Researcher: The target is protein disulfide-isomerase from Rhodopirellula, possibly a single domain of it.

Target sequence: MAAMTVFIGLVSSTASAEMPIIGKVVSSLSASKVARPSATELVSADTPMWHDDFDSGWAAARRSGRPMLIFITSEDCRFCDAMKQNTFCDASIRSRLANGFVPIILRPDTNPNILARIPVTTYPTTLLAVPRGKVIAHRVGYQPPDRLHELLGLAPSSPN

Starting minibinder sequence: QGNPFNYQIEMTFFDPKTGQEILLSDESYQVLMKNPKLRKFFKKVFKDPEIYDAFAKKMFENIDKIKKMSPKELEAFILKMIEKNPLLKKAYQ

The predicted pose of the binder on its target:
């Protein structure tokens, strides 16, 4: 009960940060001092660098040879918020993304051109794509950590 | 074109209380999304917790049958399920 009480208390205390923390999932990847000017220099192994622009994420994928994990989200979306809080805050997911993927977060209001080209009908939608841009997995709906690990496992383990 | 990438789409429903999930195949997804009213309906399902809970409850109650349905049978089942449930019917209109 102590661990559960602490967990409930932490959930309650995140009420004051419920809007900023969720919006800061993108901010945590871009803690503006670290991510913007020298993104690769200051990135810790356990802190993924989320791109909020498709072109910048795709360029990073081409440079690194890493596959893209693309999270398509919207405002006022219960399961988008659940993925941000549960799945993308999961330590093993964060470590895996930081060390093997280029994570990209897209919203229709800030990324209309690329999202016009993807058949997104509902949110959340999660894509896995190779560096050349081919999408190899497209999932509609909430993805808990175990399901996201399965999705990430579909990525080629080797560039050849 | 509608799908600029050569890939398959999976639509998932997840019950966090039980850990159960339903994965709808790409073929089923494509059949469902051909109907513009169903596209709009699914937007509401994923956005509104009350609509989601009502829809998902019926899907999970019938999971063994749904696993055996063809895409056309699944569409018919979903439309019939919507018609029988006042909340889902309202959301569908």
């Amino acid at each position: 009960m102590a661990a559960m009480t602490v967990f409930i208390g932490l959930v309650s205390s995140t009420a004051s940060a419920e809007m900023p923390i969720i919006g800061k999932v993108v901010s945590s990847l871009s803690a503006s001092k670290v991510a913007r000017p020298s993104a690769t220099e200051l990135v810790s192994a356990d802190t993924p660098m989320w791109h909020d622009d498709f072109d910048s994420g795709w360029a990073a994928a081409r440079r690194s040879g890493r596959p893209m994990l693309i999270f398509i989200t919207s405002e006022d979306c219960r399961f988008c918020d659940a993925m941000k809080q549960n799945t993308f805050c999961d330590a093993s997911i964060r470590s895996r993304l930081a060390n093997g993927f280029v994570p990209i977060i897209l919203r229709p209001d800030t990324n209309p051109n690329i999202l016009a080209r993807i058949p997104v009908t509902t949110y959340p939608t999660t894509l896995l794509a190779v560096p050349r841009g081919k999408v190899i997995a497209h999932r509609v709906g909430y993805q808990p950590p175990d399901r996201l690990h399965e999705l990430l496992g579909l990525a080629p383990s080797s560039p050849n | 074109q509608g799908n600029p990438f050569n890939y398959q789409i999976e639509m998932t429903f997840f019950d966090p209380k039980t850990g159960q999930e339903i994965l709808l195949s790409d073929e089923s997804y494509q059949v469902l999304m051909k109907n513009p009213k169903l596209r709009k309906f699914f937007k509401k399902v994923f956005k509104d917790p009350e609509i989601y809970d009502a829809f998902a409850k019926k899907m999970f109650e019938n999971i063994d049958k749904i696993k055996k349905m063809s895409p056309k049978e699944l569409e018919a089942f979903i439309l019939k399920m919507i018609e029988k449930n006042p909340l889902l019917k309202k959301a569908y209109q």

Modeller: All structures and binding effects here are computed, and would take experiments to confirm.

Researcher: What does I9L do, in the binder's first strand?

Modeller: The starting design has no reliable placement on the target, so Ile9 has no known partners. The change is predicted to weaken binding. The variant doesn't settle either, leaving no contacts to explain why, and Ile9 stays.

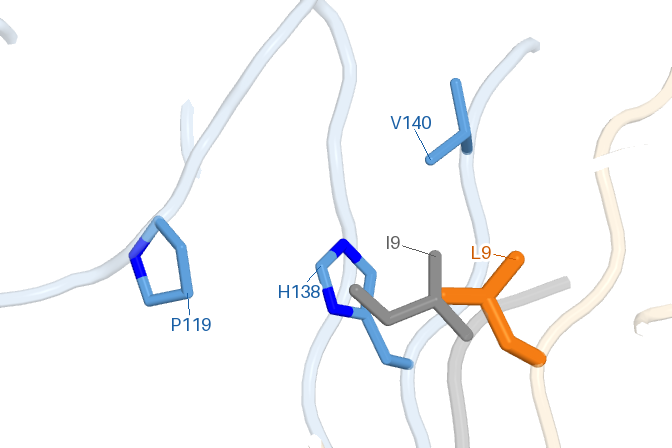
I9L near target Pro119, His138 and Val140, with the old side chain gray, the new one orange and target residues blue. Here and below, any dashes link polar atoms that lie close in one sampled model; the text follows the consensus of the predictions, so the two can differ.

Researcher: And Y7V, in the loop before that strand?

Modeller: Tyr7 likewise has no assignable contacts. Computed binding goes up, making this variant the current lead. The binder now takes a defined position, with its Val7 against target Ile136 and Ala137. A compact hydrophobic side chain probably fits where the aromatic ring could not.

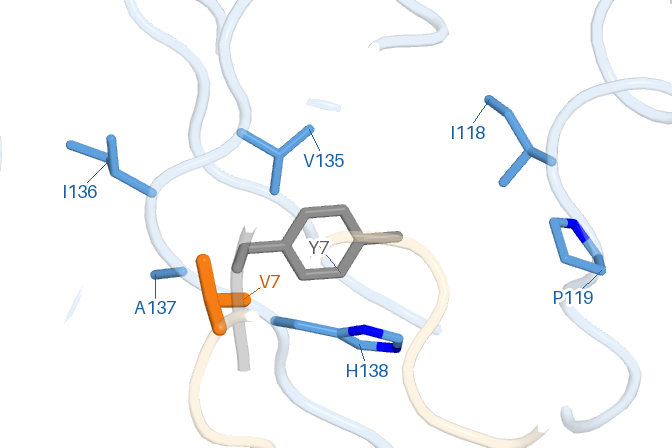
Y7V with target Ile118, Pro119 and Val135 through His138.

Researcher: What about F5Y, E10P and P49D together?

Modeller: Binder Phe5, in a loop, rests against target Ile118, Leu127, Val135 and His138. Binder Glu10 makes backbone hydrogen bonds with target His138 and Val140, and salt bridges with Arg139 and Arg147. Pro49, in the binder's third helix, grazes target Arg78.

Predicted affinity decreases sharply, the binder loses its defined position, and all three are dropped. Proline is a plausible culprit, lacking both the backbone NH for strand pairing and glutamate's charge, but no change is tested alone.

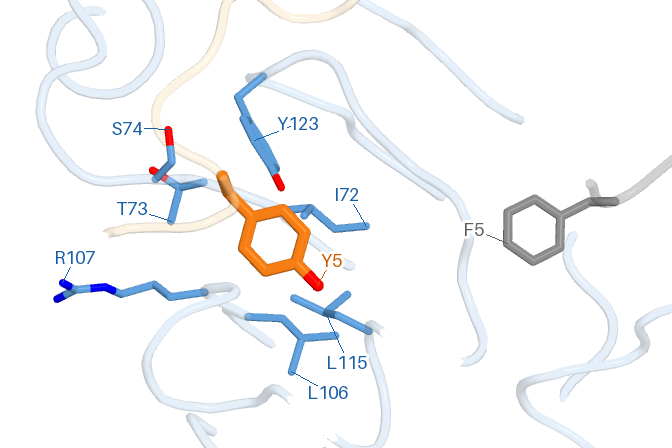
F5Y, laid onto the earlier design's pose, with target residues including Ile72, Leu106, Leu115 and Tyr123.

Researcher: How does T12M fare?

Modeller: Thr12, in the binder's first strand, hydrogen-bonds backbone to backbone with target Val140. The change is predicted to stabilize the complex and joins the current lead. Met12 keeps that bond and reaches target Arg147, while the binder shifts and its Glu10 stops packing against target Arg139. Flexible methionine may gain by lying along the arginine's hydrocarbon stem.

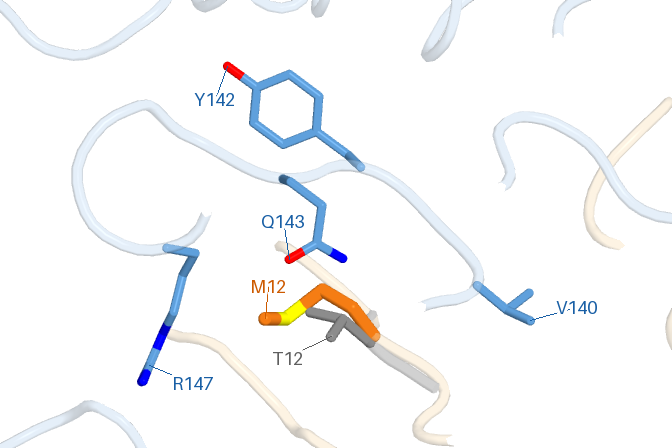
T12M, with the old binder laid onto the new pose, beside target Val140, Tyr142, Gln143 and Arg147.

Researcher: And M12F at the same position?

Modeller: Starting from Met12's contacts with target Val140 and Arg147, computed binding goes down, so methionine stays. Phe12 keeps both and adds target Gln143 and Pro144, but the binder moves, separating its Phe5 from target Leu127 and its Lys43 from target Thr121. The rigid ring may win local contact at the expense of fit elsewhere.

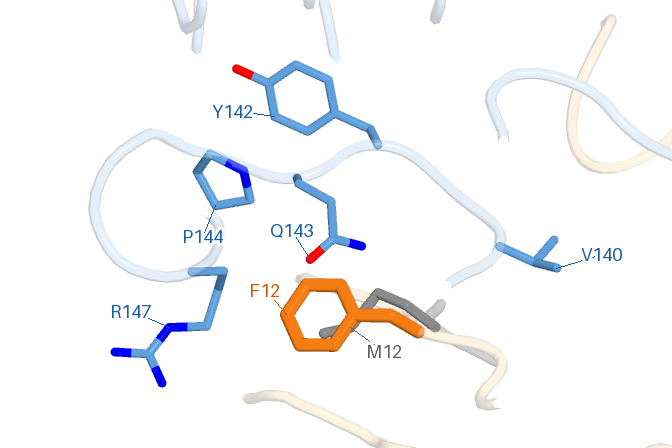
M12F with target Val140, Tyr142, Gln143, Pro144 and Arg147.

Researcher: What happens with S28N, in the binder's first helix?

Modeller: Ser28 has no consistent contact with the target. Predicted affinity increases, and the current lead takes on Asn28. It has no lasting target partner either, so the contacts don't explain the gain.

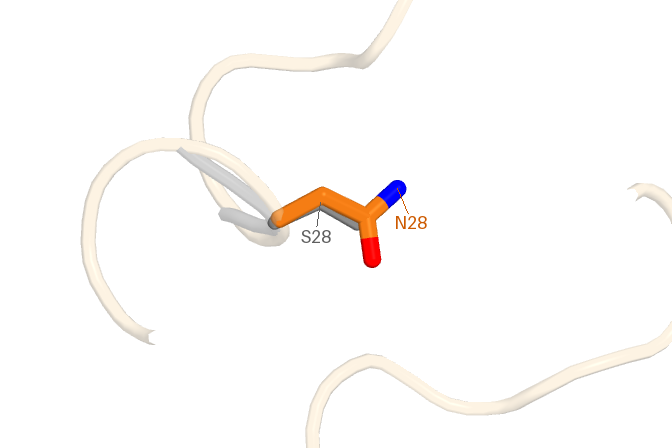
S28N, with the old binder laid onto the new pose and no target residue close enough to draw.

Researcher: What about V7I?

Modeller: In the current lead, binder Val7 nestles against target Val135 and Ile136. The change is predicted to destabilize the complex severely, and no reliable placement survives, so valine stays. Isoleucine is only one carbon larger, but together with the tyrosine result, this suggests a spot with little spare room.

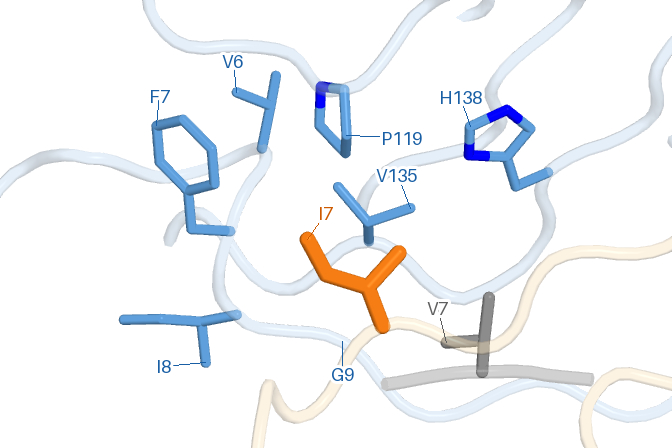
V7I with target residues including Pro119, Val135 and His138.

Researcher: And I9S?

Modeller: Binder Ile9 now leans on target His138. The change is predicted to strengthen binding and is carried forward. Ser9 still touches that histidine and also hydrogen-bonds to it. As the binder shifts, its Gln8 gains a backbone hydrogen bond with the same residue, and its Tyr29 moves against it. A small hydroxyl side chain probably suits the polar ring and lets the strands pair more fully than isoleucine or leucine would.

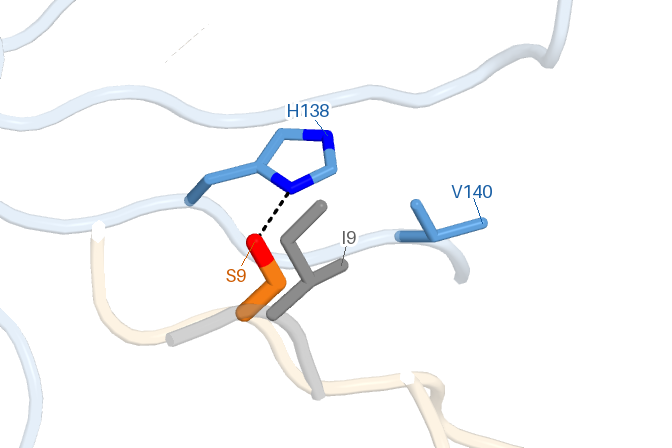
I9S with target His138 and Val140.

Researcher: What does S25T do?

Modeller: Ser25 sits in a binder loop without a regular target partner. Computed binding is essentially unchanged, and the current lead keeps serine. The binder shifts, but Thr25 finds no partner either, which fits a neutral result.

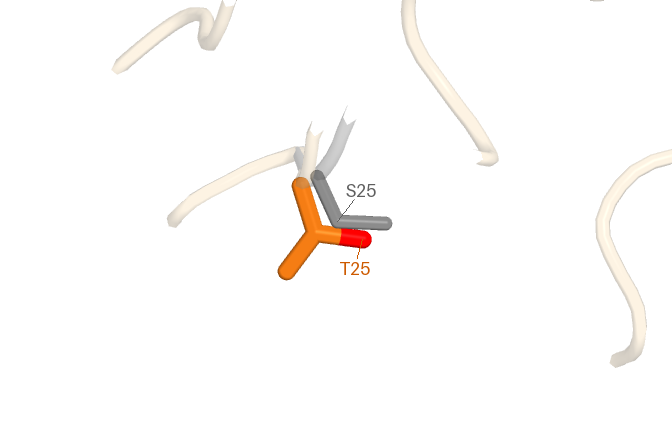
S25T, with no target residue close enough to draw.

Researcher: How about S9D?

Modeller: Binder Ser9 touches and hydrogen-bonds to target His138. Predicted affinity decreases steeply, the binder no longer settles in place, and Ser9 stays. Polarity alone seems insufficient: aspartate's charge may be costly to bury, it cannot donate a hydrogen bond as a hydroxyl does, and it is a poor strand former.

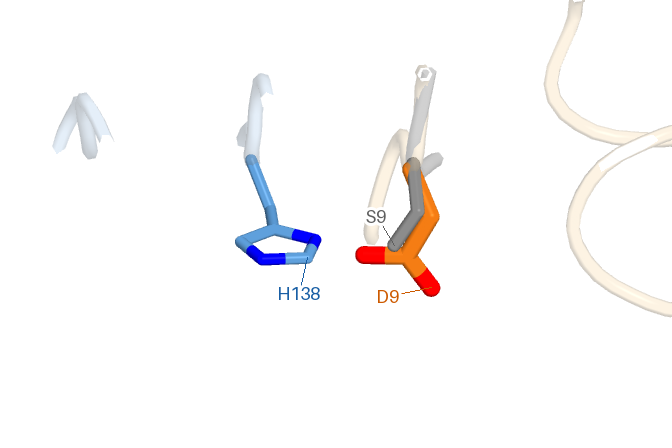
S9D, laid onto the earlier design's pose, beside target His138.

Researcher: What about combining P4L, M12T and S25T?

Modeller: Binder loop residues Pro4 and Ser25 have no persistent target contacts, while Met12 pairs with target Val140 and lies against Arg147. Together the changes are predicted to stabilize the complex, and all enter the current lead.

The binder shifts, its Leu4 and Thr25 make no lasting contacts, and its Thr12 keeps only the backbone bond. The contacts don't explain the gain, and no single change can take credit. Methionine's earlier advantage may depend on the rest of the sequence.

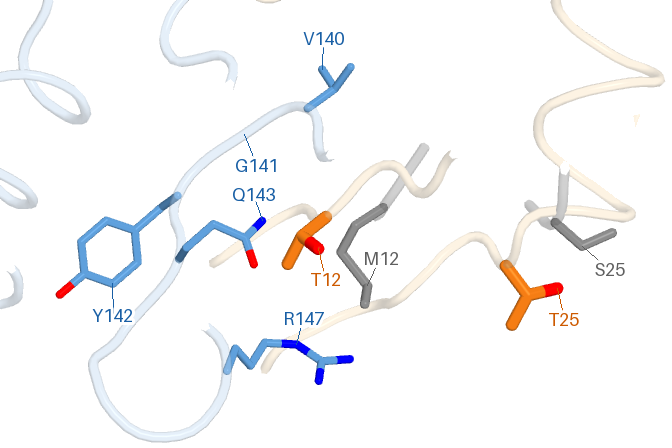
M12T and S25T, with target Val140 through Gln143 and Arg147.

Researcher: And K17S, L23Q and K43R together?

Modeller: On the binder, loop residue Lys17 has no steady partner, Leu23 in the second strand brushes target Arg147, and Lys43 in the second helix rests on target Thr121. Computed binding goes down, so none is kept.

Ser17 remains unpartnered, Gln23 packs against and hydrogen-bonds to target Arg147, and Arg43 still meets target Thr121. With the binder shifted, its Thr12 hydrogen-bonds to target Gln143 and its Glu21 packs against target Arg147. These added contacts don't account for the loss, nor can one change be blamed.

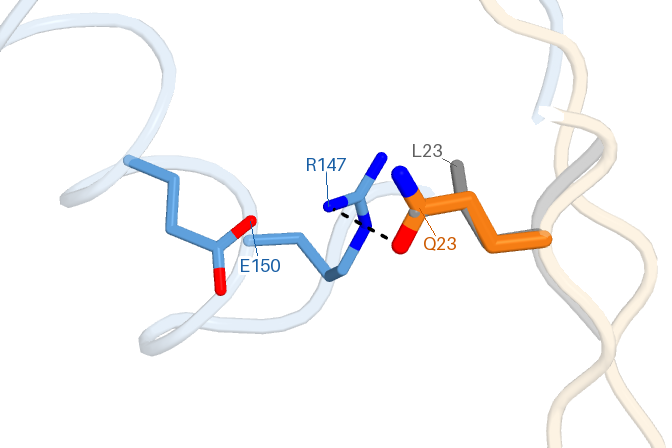
L23Q, with the old binder laid onto the new pose, beside target Arg147 and Glu150.

Researcher: What does E21L do, in the binder's second strand?

Modeller: Glu21 touches target Pro144 and forms a salt bridge with target Arg147. Predicted affinity holds about level, and glutamate stays. Leu21 packs against both residues. The binder shifts, its Glu10 forms a salt bridge with target Arg147, and its Thr12 gains hydrogen bonds to the backbone of target Val140 and Tyr142. These gains may offset the lost charge pair.

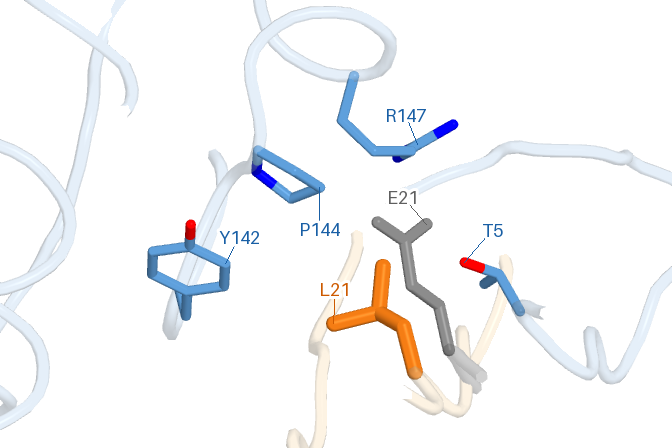
E21L with target Thr5, Tyr142, Pro144 and Arg147.

Researcher: And K43L?

Modeller: Binder Lys43 lies against target Thr121. The change is predicted to weaken binding and is set aside. Leu43 keeps that contact, and after a shift binder Thr12 again gains hydrogen bonds to the backbone of target Val140 and Tyr142. The contacts offer no clear cause, though lysine's flexible, charged side chain may suit this polar loop better.

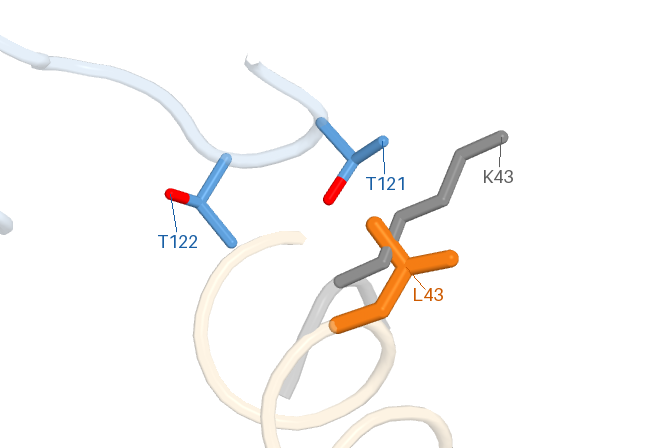
K43L with target Thr121 and Thr122.

Researcher: What about M11Y?

Modeller: Met11, in the binder's first strand, packs against target Val140. Computed binding goes down dramatically, with no dependable placement left, so Met11 stays. A broad, rigid ring with a hydroxyl probably cannot fit the hydrophobic space that methionine bends into.

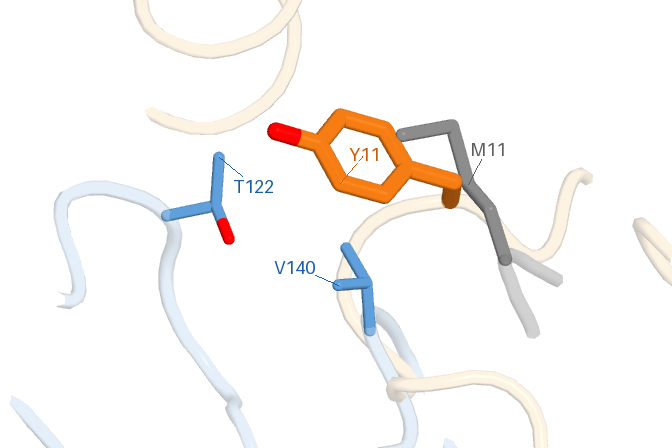
M11Y, laid onto the earlier design's pose, with target Thr122 and Val140.

Researcher: Which design is best overall?

Modeller: The current lead, carrying P4L, Y7V, I9S, S25T and S28N, with position 12 back at threonine. Its predicted binding is far stronger than the starting design's, and its interface is modelled with confidence.

Final sequence: QGNLFNVQSEMTFFDPKTGQEILLTDENYQVLMKNPKLRKFFKKVFKDPEIYDAFAKKMFENIDKIKKMSPKELEAFILKMIEKNPLLKKAYQ

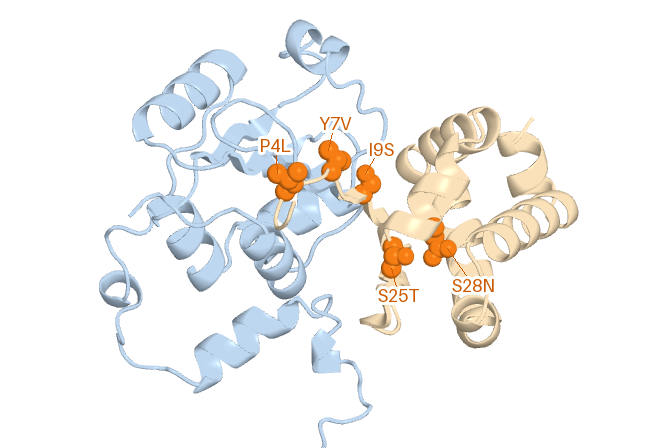
The whole final complex, with the target pale blue, the binder pale orange and side chains that differ from the start as orange spheres.

Researcher: So what does this target want from a binder?

Modeller: The predictions favor a strand that pairs with target His138 through Val140, using the backbone of binder Gln8, Glu10 and Thr12. Along this stretch they favor compact valine at position 7 against target Val135, a small neutral hydroxyl at 9 for His138, glutamate at 10 for Arg139, and flexible, hydrophobic methionine at 11 over Val140. Position 12 accepts threonine or methionine, depending on context.

Around that strand, binder aromatics supply packing: Phe14 on target Phe79 and Tyr142, Tyr29 on His138, Phe46 on Thr122, Val140 and Gly141, and Tyr52 on Phe79. Binder Asp53 forms a salt bridge with target Arg78, and binder Glu21 with target Arg147, though leucine does about as well at 21. Binder Lys43 is preferred beside target Thr121.

The predictions argue against larger residues at binder position 7, aspartate or bulky hydrophobics at 9, tyrosine at 11, phenylalanine at 12, leucine at 43 and, less certainly, proline within the pairing strand. They favor a close fit along that strand over simply adding contacts.